Engineer: The target is a bacterial tRNA-cytidine(32) 2-sulfurtransferase, possibly just one domain of it: MENKEQVTKKLHRAVGEAIKEFSMIEDGDSIMVCLSGGKDSYTLLQMMLHFQKVAPISFKIIAVNLDQKQPGFPEAILPTYLSQLGVDYKIIEKNTYKVVMEKTPEGKTTCSLCSRLRRGTLYEAAKDLGCNKLALGHHRNDIIETFLLNFFFAGKLETMPPKFKNDAGDLVVLRPLAFCKESDIEVYSNYMNFPIIPCNLCGSQENLQRKKVKQMIADWETDFPDRSSVMMHALQNVYPSHLLDRNLYNFDTLEETTVKDDTFV

The starting design is a 78-residue minibinder: QRELKFRLEDFSPRLREILIYLMEEIREIFANGGGGRSNAEILEEMLLEFRKPLGITFASFYEVENALDDYIDVMADQ

In silico complex, binder last:
């Protein structure tokens, strides 16, 4: 069984690798860290605070929670935790719960509307706070699951990018946990005793397709360990002439003067 | 017995000098009863010292962090 120091080392290395490989953090950055109250967002904050303390880059962190005004939301937990950490933070209250419940037909999921309202509010908050970057707590398992969901149910070769600009082009969004295993985050969260806040909207509206994909991956890894690592490698090892996308490879000319071999070595 | 997972010659001359210096400090800590500090605490102290020189990139920091963490594990196993 891994101890706290061993799992922390693994997370530091995975986050450090993502920051390095995707140039996520630069001197002078002001980064909003989205804190939802789940294990992933607490872990993200701890990893960002680590690199702020010890890495040779100067950047600011502000932790932000969006209080959507769900009934029974424990409003004191996050301010208490964040004050004890001594991190700059803000709680933004916006009754998106009421809007989601009013606009979601009976028997349908609220995840799509909730996600869009949350994203818009977070982008506004980042700009109002003077942040140039926004960090989200998605991890390796989220990336793999999103890829498989798009592959099987949408017919797309697409997943969550580790770094991208929003549509307005004025905010860079980061996923510093992109290389982190969810199992390592779970172990770390238990050692840290994070004050988890469950989300009634997300928990009661879980996407059945994502749940099925999670089970498929777990079943595969029972028989074939490390399949998630292989899938992550595959996402970084694309061979355009062996795919069917005419925008990636010109099948009319069959010209092979520049293949992406240089990007895979 | 745990083996080092890096070689000093794989680092630039500047990083190699810094790494040698910090590895000497780690050896002294363990020789003087570093058992009062966790491996994580020792690593943090070394990293705070490492970041003082100007011109250290994040990529260089990442390589040195990994090397020091591995070296501390070797020293703790002895």
């Amino acid at each position: 069984m891994e101890n706290k120091e061993q799992v922390t080392k693994k997370l530091h290395r995975a986050v450090g690798e993502a920051i390095k490989e995707f140039s996520m953090i630069e001197d002078g950055d002001s980064i909003m860290v989205c804190l939802s109250g789940g294990k992933d967002s607490y872990t993200l904050l701890q990893m960002m605070l680590h690199f702020q303390k010890v890495a040779p880059i100067s950047f600011k962190i502000i932790a932000v929670n969006l209080d959507q005004k769900q009934p029974g939301f424990p409003e004191a937990i996050l301010p208490t935790y964040l004050s004890q950490l001594g991190v700059d933070y803000k709680i933004i209250e916006k009754n998106t719960y009421k809007v989601v419940m009013e606009k979601t037909p009976e028997g349908k999921t609220t995840c799509s509307l909730c996600s869009r309202l949350r994203r818009g509010t977070l982008y506004e908050a980042a700009k109002d706070l003077g942040c140039n970057k926004l960090a989200l707590g998605h991890h390796r398992n989220d990336i793999i699951e999103t890829f498989l969901l798009n592959f099987f149910f949408a017919g797309k070769l697409e997943t969550m990018p580790p770094k991208f600009k929003n549509d307005a082009g004025d905010l860079v969004v980061l996923r510093p946990l992109a290389f982190c295993k969810e199992s390592d985050i779970e172990v770390y969260s238990n050692y840290m005793n994070f004050p988890i806040i469950p989300c009634n909207l997300c928990g009661s509206q879980e996407n059945l397709q994502r749940k099925k994909v999670k089970q498929m991956i777990a079943d595969w890894e029972t028989d074939f360990p490390d399949r998630s690592s292989v899938m992550m490698h595959a996402l970084q090892n694309v061979y355009p002439s062996h795919l069917l996308d005419r925008n990636l490879y010109n099948f009319d000319t069959l010209e092979e003067t520049t293949v992406k071999d240089d990007t895979f070595v | 017995q745990r083996e080092l997972k890096f070689r000093l010659e794989d680092f630039s001359p500047r990083l190699r000098e810094i790494l040698i210096y910090l590895m000497e400090e780690i050896r002294e800590i363990f020789a003087n009863g570093g058992g009062g500090r966790s491996n994580a605490e020792i690593l943090e102290e070394m990293l705070l010292e490492f970041r003082k020189p100007l011109g250290i990139t994040f990529a260089s920091f990442y390589e040195v962090e990994n090397a020091l963490d591995d070296y501390i594990d070797v020293m703790a196993d002895q």

How does it sit?

Analyst: The structures and binding effects here are all model predictions, so experiments might show otherwise. On the binder's second helix, Glu44 forms a salt bridge with target Lys53, Leu47 and Leu48 lie against target Val54, and Arg51 hydrogen-bonds to the nearby target backbone. On its third helix, Phe58 and Phe61 cover a hydrophobic patch around target Phe51, while Asp70 and Asp73 pair with target Lys9.

Engineer: Would the binder mutant Glu65Leu bind better or worse than the start?

Analyst: Far worse, by prediction, so the start remains the incumbent. Glu65, on the third helix, hydrogen-bonds to target His50, whereas leucine finds no lasting contact. Binder Tyr62 and Asn66 also lose some contact with target Arg13, though Asp69 gains a salt bridge to it. Leucine's branched shape may fit this spot poorly.

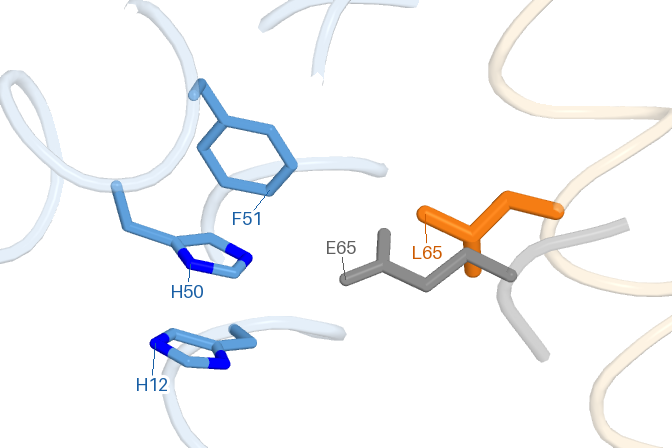
Glu65Leu is shown with the old side chain gray, the new one orange, and target His12, His50 and Phe51 blue. In every panel, a dashed line is a polar contact in that particular model; the description keeps to bonds found in a majority of the models.

Engineer: What is your verdict on Ala40Leu: a help, a hindrance or neither?

Analyst: Neither, really, in the model. Ala40, on the second helix, touches target Glu5, and the longer leucine also reaches target Thr8. The added contact brings no clear benefit, so the incumbent stays.

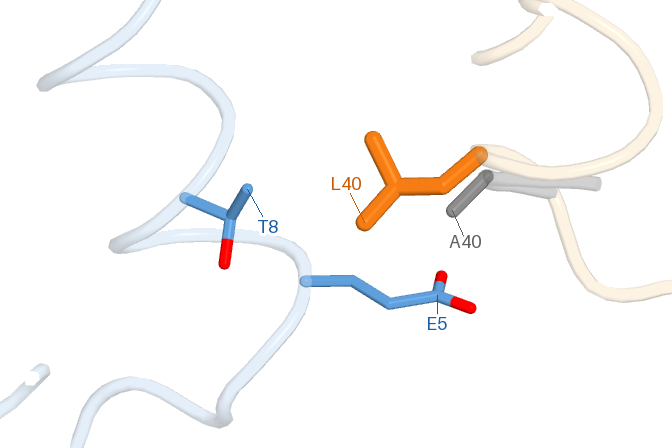
Ala40Leu is shown with target Glu5 and Thr8.

Engineer: Does Glu44Gln/Leu48Glu cost us any binding?

Analyst: Yes, the predicted loss is large, and the mutant cannot be placed reliably on the target. One swap removes the charge that pairs with target Lys53, and the other puts a carboxylate where leucine meets target Lys53 and Val54. Either could be responsible.

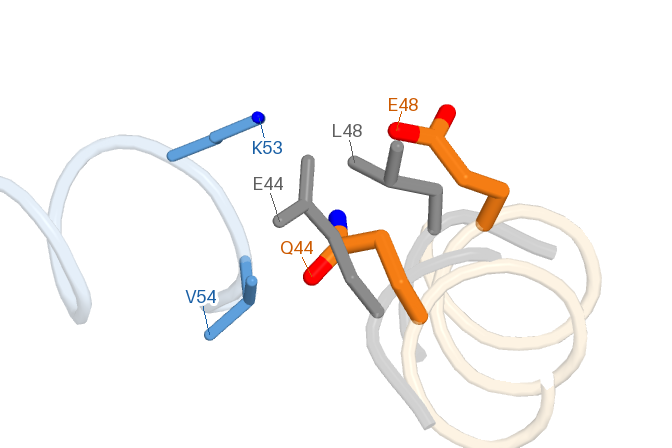
Glu44Gln/Leu48Glu is shown with target Lys53 and Val54.

Engineer: What does Leu48Ile/Asp70Leu do to binding?

Analyst: It sharply weakens predicted binding and leaves no dependable pose. Isoleucine branches closer to the backbone, which may disturb the fit against target Lys53 and Val54. Leucine cannot replace Asp70's salt bridges to target Lys9 and Arg13. The two effects cannot be separated.

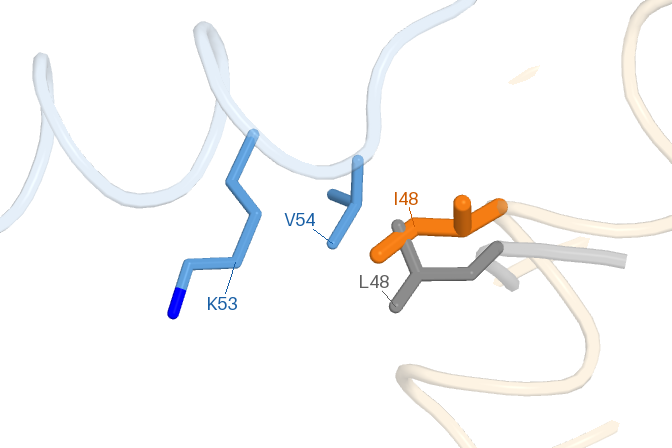
Leu48Ile is shown beside target Lys53 and Val54.

Engineer: Should Asn39Lys/Phe61Val count as a gain-of-binding mutant?

Analyst: No, it is expected to lose heavily, and its placement is uncertain. Asn39, on the second helix, only grazes target Glu5, while Phe61 rests against target Phe51, Val54, Ala55 and Pro56. Trading that broad ring for a small valine seems the likelier cause, though the lysine may contribute.

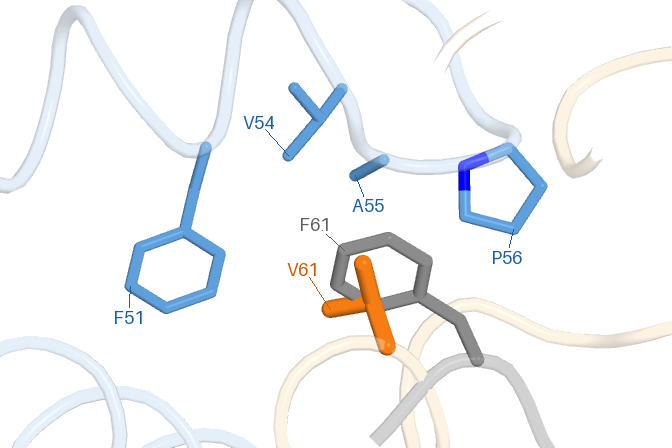
Phe61Val is shown with target Phe51, Val54, Ala55 and Pro56.

Engineer: Would Glu65Met bind better or worse than the incumbent?

Analyst: Better, by prediction, and it becomes the incumbent. Methionine gives up the hydrogen bond to target His50 and lies against target Arg13. Binder Glu63 and Asp69 gain salt bridges to target Lys20 and Arg13, respectively, while Asn66 loses its hydrogen bonds to Arg13 and Asp70 its bridge to target Lys9. Since leucine fares so badly here, methionine's flexible, unbranched shape probably matters more than hydrophobicity alone.

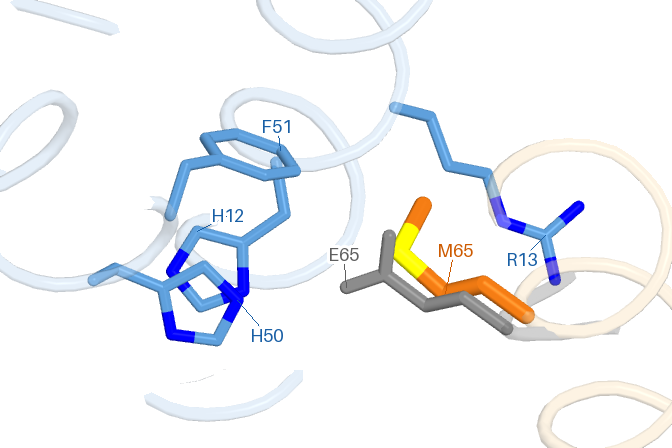
Glu65Met is shown with target His12, Arg13, His50 and Phe51.

Engineer: Is Glu44Gln/Asp70Phe a help, a hindrance or neither?

Analyst: A predicted hindrance. Gln44 loses the salt bridge to target Lys53 and only brushes that area. Phe70 loses the bridge to target Arg13 and finds no stable partner. Acids plausibly suit these positive target residues, but neither swap is tested alone.

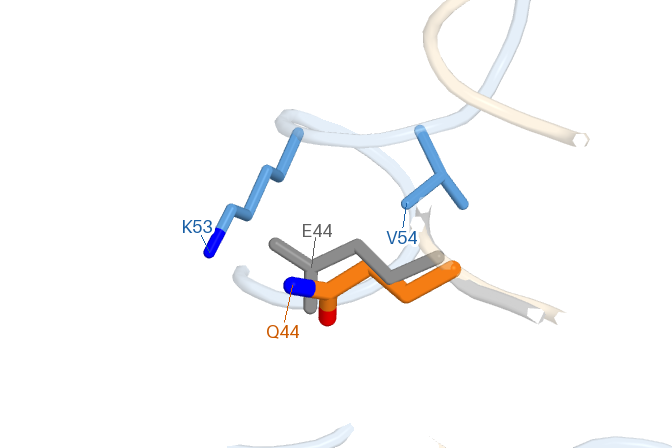
Glu44Gln is shown beside target Lys53 and Val54.

Engineer: Does Leu15Asp/Ala40Leu cost us anything?

Analyst: No, it gains predicted binding, and both swaps join Met65 in the incumbent. Leu40 again reaches target Thr8 as well as Glu5, and binder Glu44 and Met65 pick up contacts with target Val54 and Phe51, respectively. Position 15, on the first helix, has no lasting target contact before or after. Ala40Leu alone is neutral in the starting design, and the contacts do not settle which swap deserves credit.

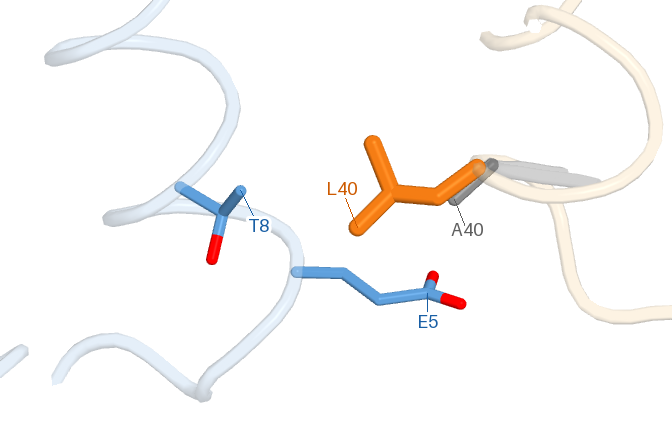
Ala40Leu is shown beside target Glu5 and Thr8.

Engineer: What does Leu47Ala/Met65Thr do to binding?

Analyst: It greatly weakens predicted binding, leaving no trustworthy pose. Leu47 touches target Val54, and Met65 spans target Arg13 and Phe51. Both replacements are shorter and may fail to reach those partners.

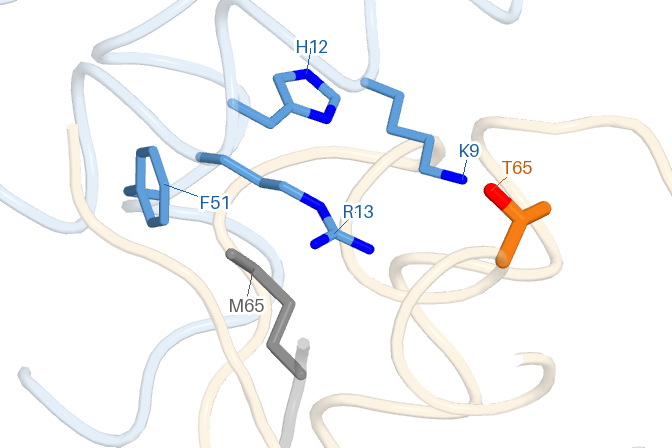
Met65Thr is laid onto the earlier design's pose, with target Lys9, His12, Arg13 and Phe51.

Engineer: Should Leu48Met count as a gain-of-binding mutant?

Analyst: No, its computed effect on binding is neutral. In the incumbent, Leu48 only skims target Lys53 and Val54. Methionine sits more fully against them, but binder Ser38 and Leu40 lose contacts around target Glu5. The changes may cancel, and Leu48 stays.

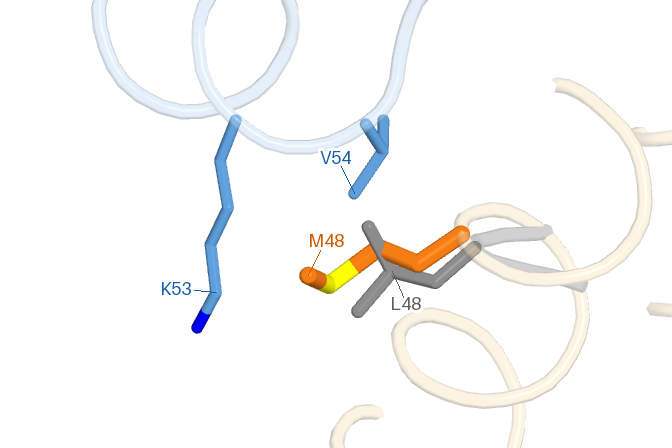
Leu48Met is shown with target Lys53 and Val54.

Engineer: Would Leu40Val/Glu44Trp bind better or worse than the incumbent?

Analyst: Far worse in the model, which settles on no clear arrangement. Valine shortens the side chain that reaches target Glu5 and Thr8. Tryptophan replaces the salt bridge to target Lys53 with a bulky ring that may not fit. The blame could lie with either.

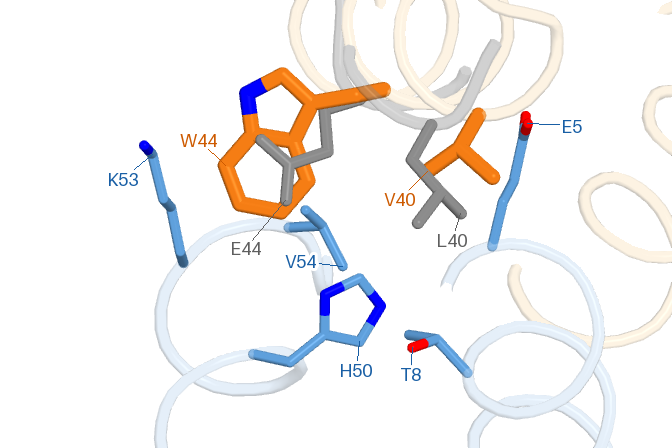
Leu40Val/Glu44Trp is shown with target Glu5, Thr8, His50, Lys53 and Val54.

Engineer: Your verdict on Met46Ile/Arg51Lys: help, hindrance or neither?

Analyst: A hindrance, as computed. Position 46, on the second helix, makes no steady contact either way. Lys51 keeps arginine's hydrogen bonds to the backbone of target Lys53 and Ala55 and adds one to Gln52, but it leaves target Pro56. Binder Glu44 and Met65 also lose some packing. Arginine's flat, broad tip may suit this site better, although Ile46 could affect the binder's own fold.

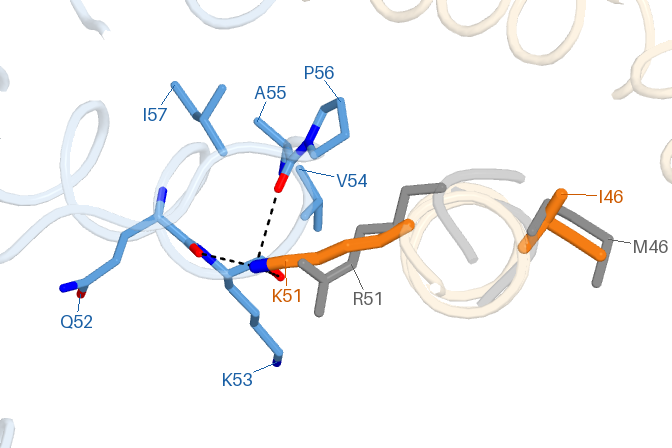
Met46Ile/Arg51Lys is shown with target Gln52 through Ile57.

Engineer: Does Arg51Val cost us any binding?

Analyst: Yes, a large amount by prediction, and no reliable pose remains. Valine's short, nonpolar side chain cannot donate hydrogen bonds to the backbone where the target helix ends in a loop. That suggests Arg51 is an anchor.

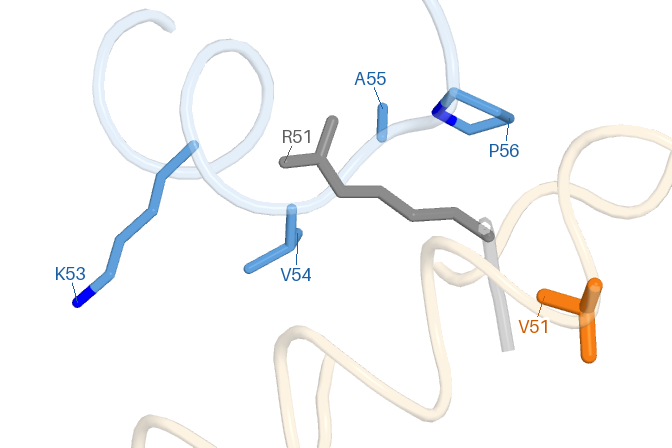
Arg51Val is laid onto the earlier design's pose, with target Lys53, Val54, Ala55 and Pro56.

Engineer: What does Leu40Ala/Phe58Trp do to binding?

Analyst: It weakens modelled binding. Ala40 loses target Thr8 and scarcely reaches Glu5. Trp58 keeps phenylalanine's contacts with target Ile19, Lys20, Phe51, Ala55 and Ile57, and exchanges packing against target Gly16 for a hydrogen bond to its backbone. The cost could come from the smaller residue at 40, the larger ring at 58, or both.

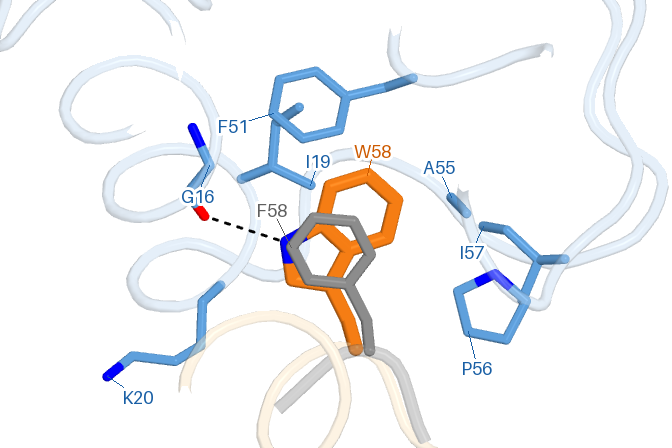
Phe58Trp is shown with target Gly16, Ile19, Lys20, Phe51, Ala55, Pro56 and Ile57.

Engineer: Which design is best overall?

Analyst: Leu15Asp/Ala40Leu/Glu65Met, predicted to bind far better than the start, with a confidently modelled interface: QRELKFRLEDFSPRDREILIYLMEEIREIFANGGGGRSNLEILEEMLLEFRKPLGITFASFYEVMNALDDYIDVMADQ

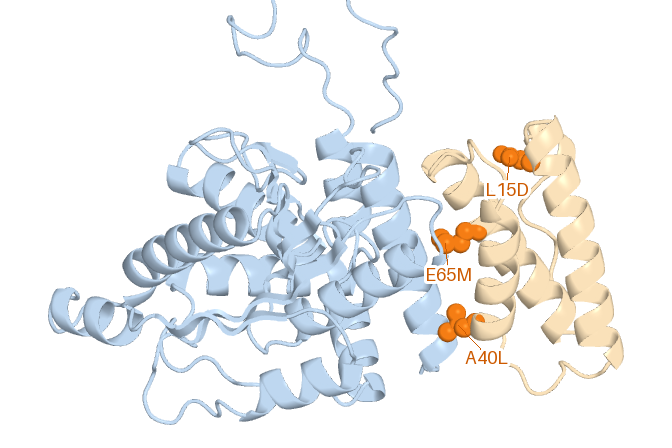
The final complex is shown with the target pale blue, the binder pale orange, and the side chains changed by Leu15Asp/Ala40Leu/Glu65Met as orange spheres.

Engineer: What does this target want from a binder?

Analyst: The predictions favor a hydrophobic centre with acidic edges. Binder Phe58, Phe61 and Leu47 cover the patch around target Phe51 and Val54, and Tyr62 lies along the target helix from Arg13 to Lys20. Binder Glu44, Glu63, Asp69, Asp70 and Asp73 meet the target's lysines and Arg13. Single swaps give the clearest lessons: flexible methionine at 65 is preferred to glutamate or leucine, and long, hydrogen-bonding arginine at 51 to valine. Position 48 accepts leucine or methionine, and Asp15 and Leu40 are favored as a pair. Paired swaps argue, less specifically, against neutralizing Glu44 or Asp70, shrinking the hydrophobic contacts, or enlarging Phe58.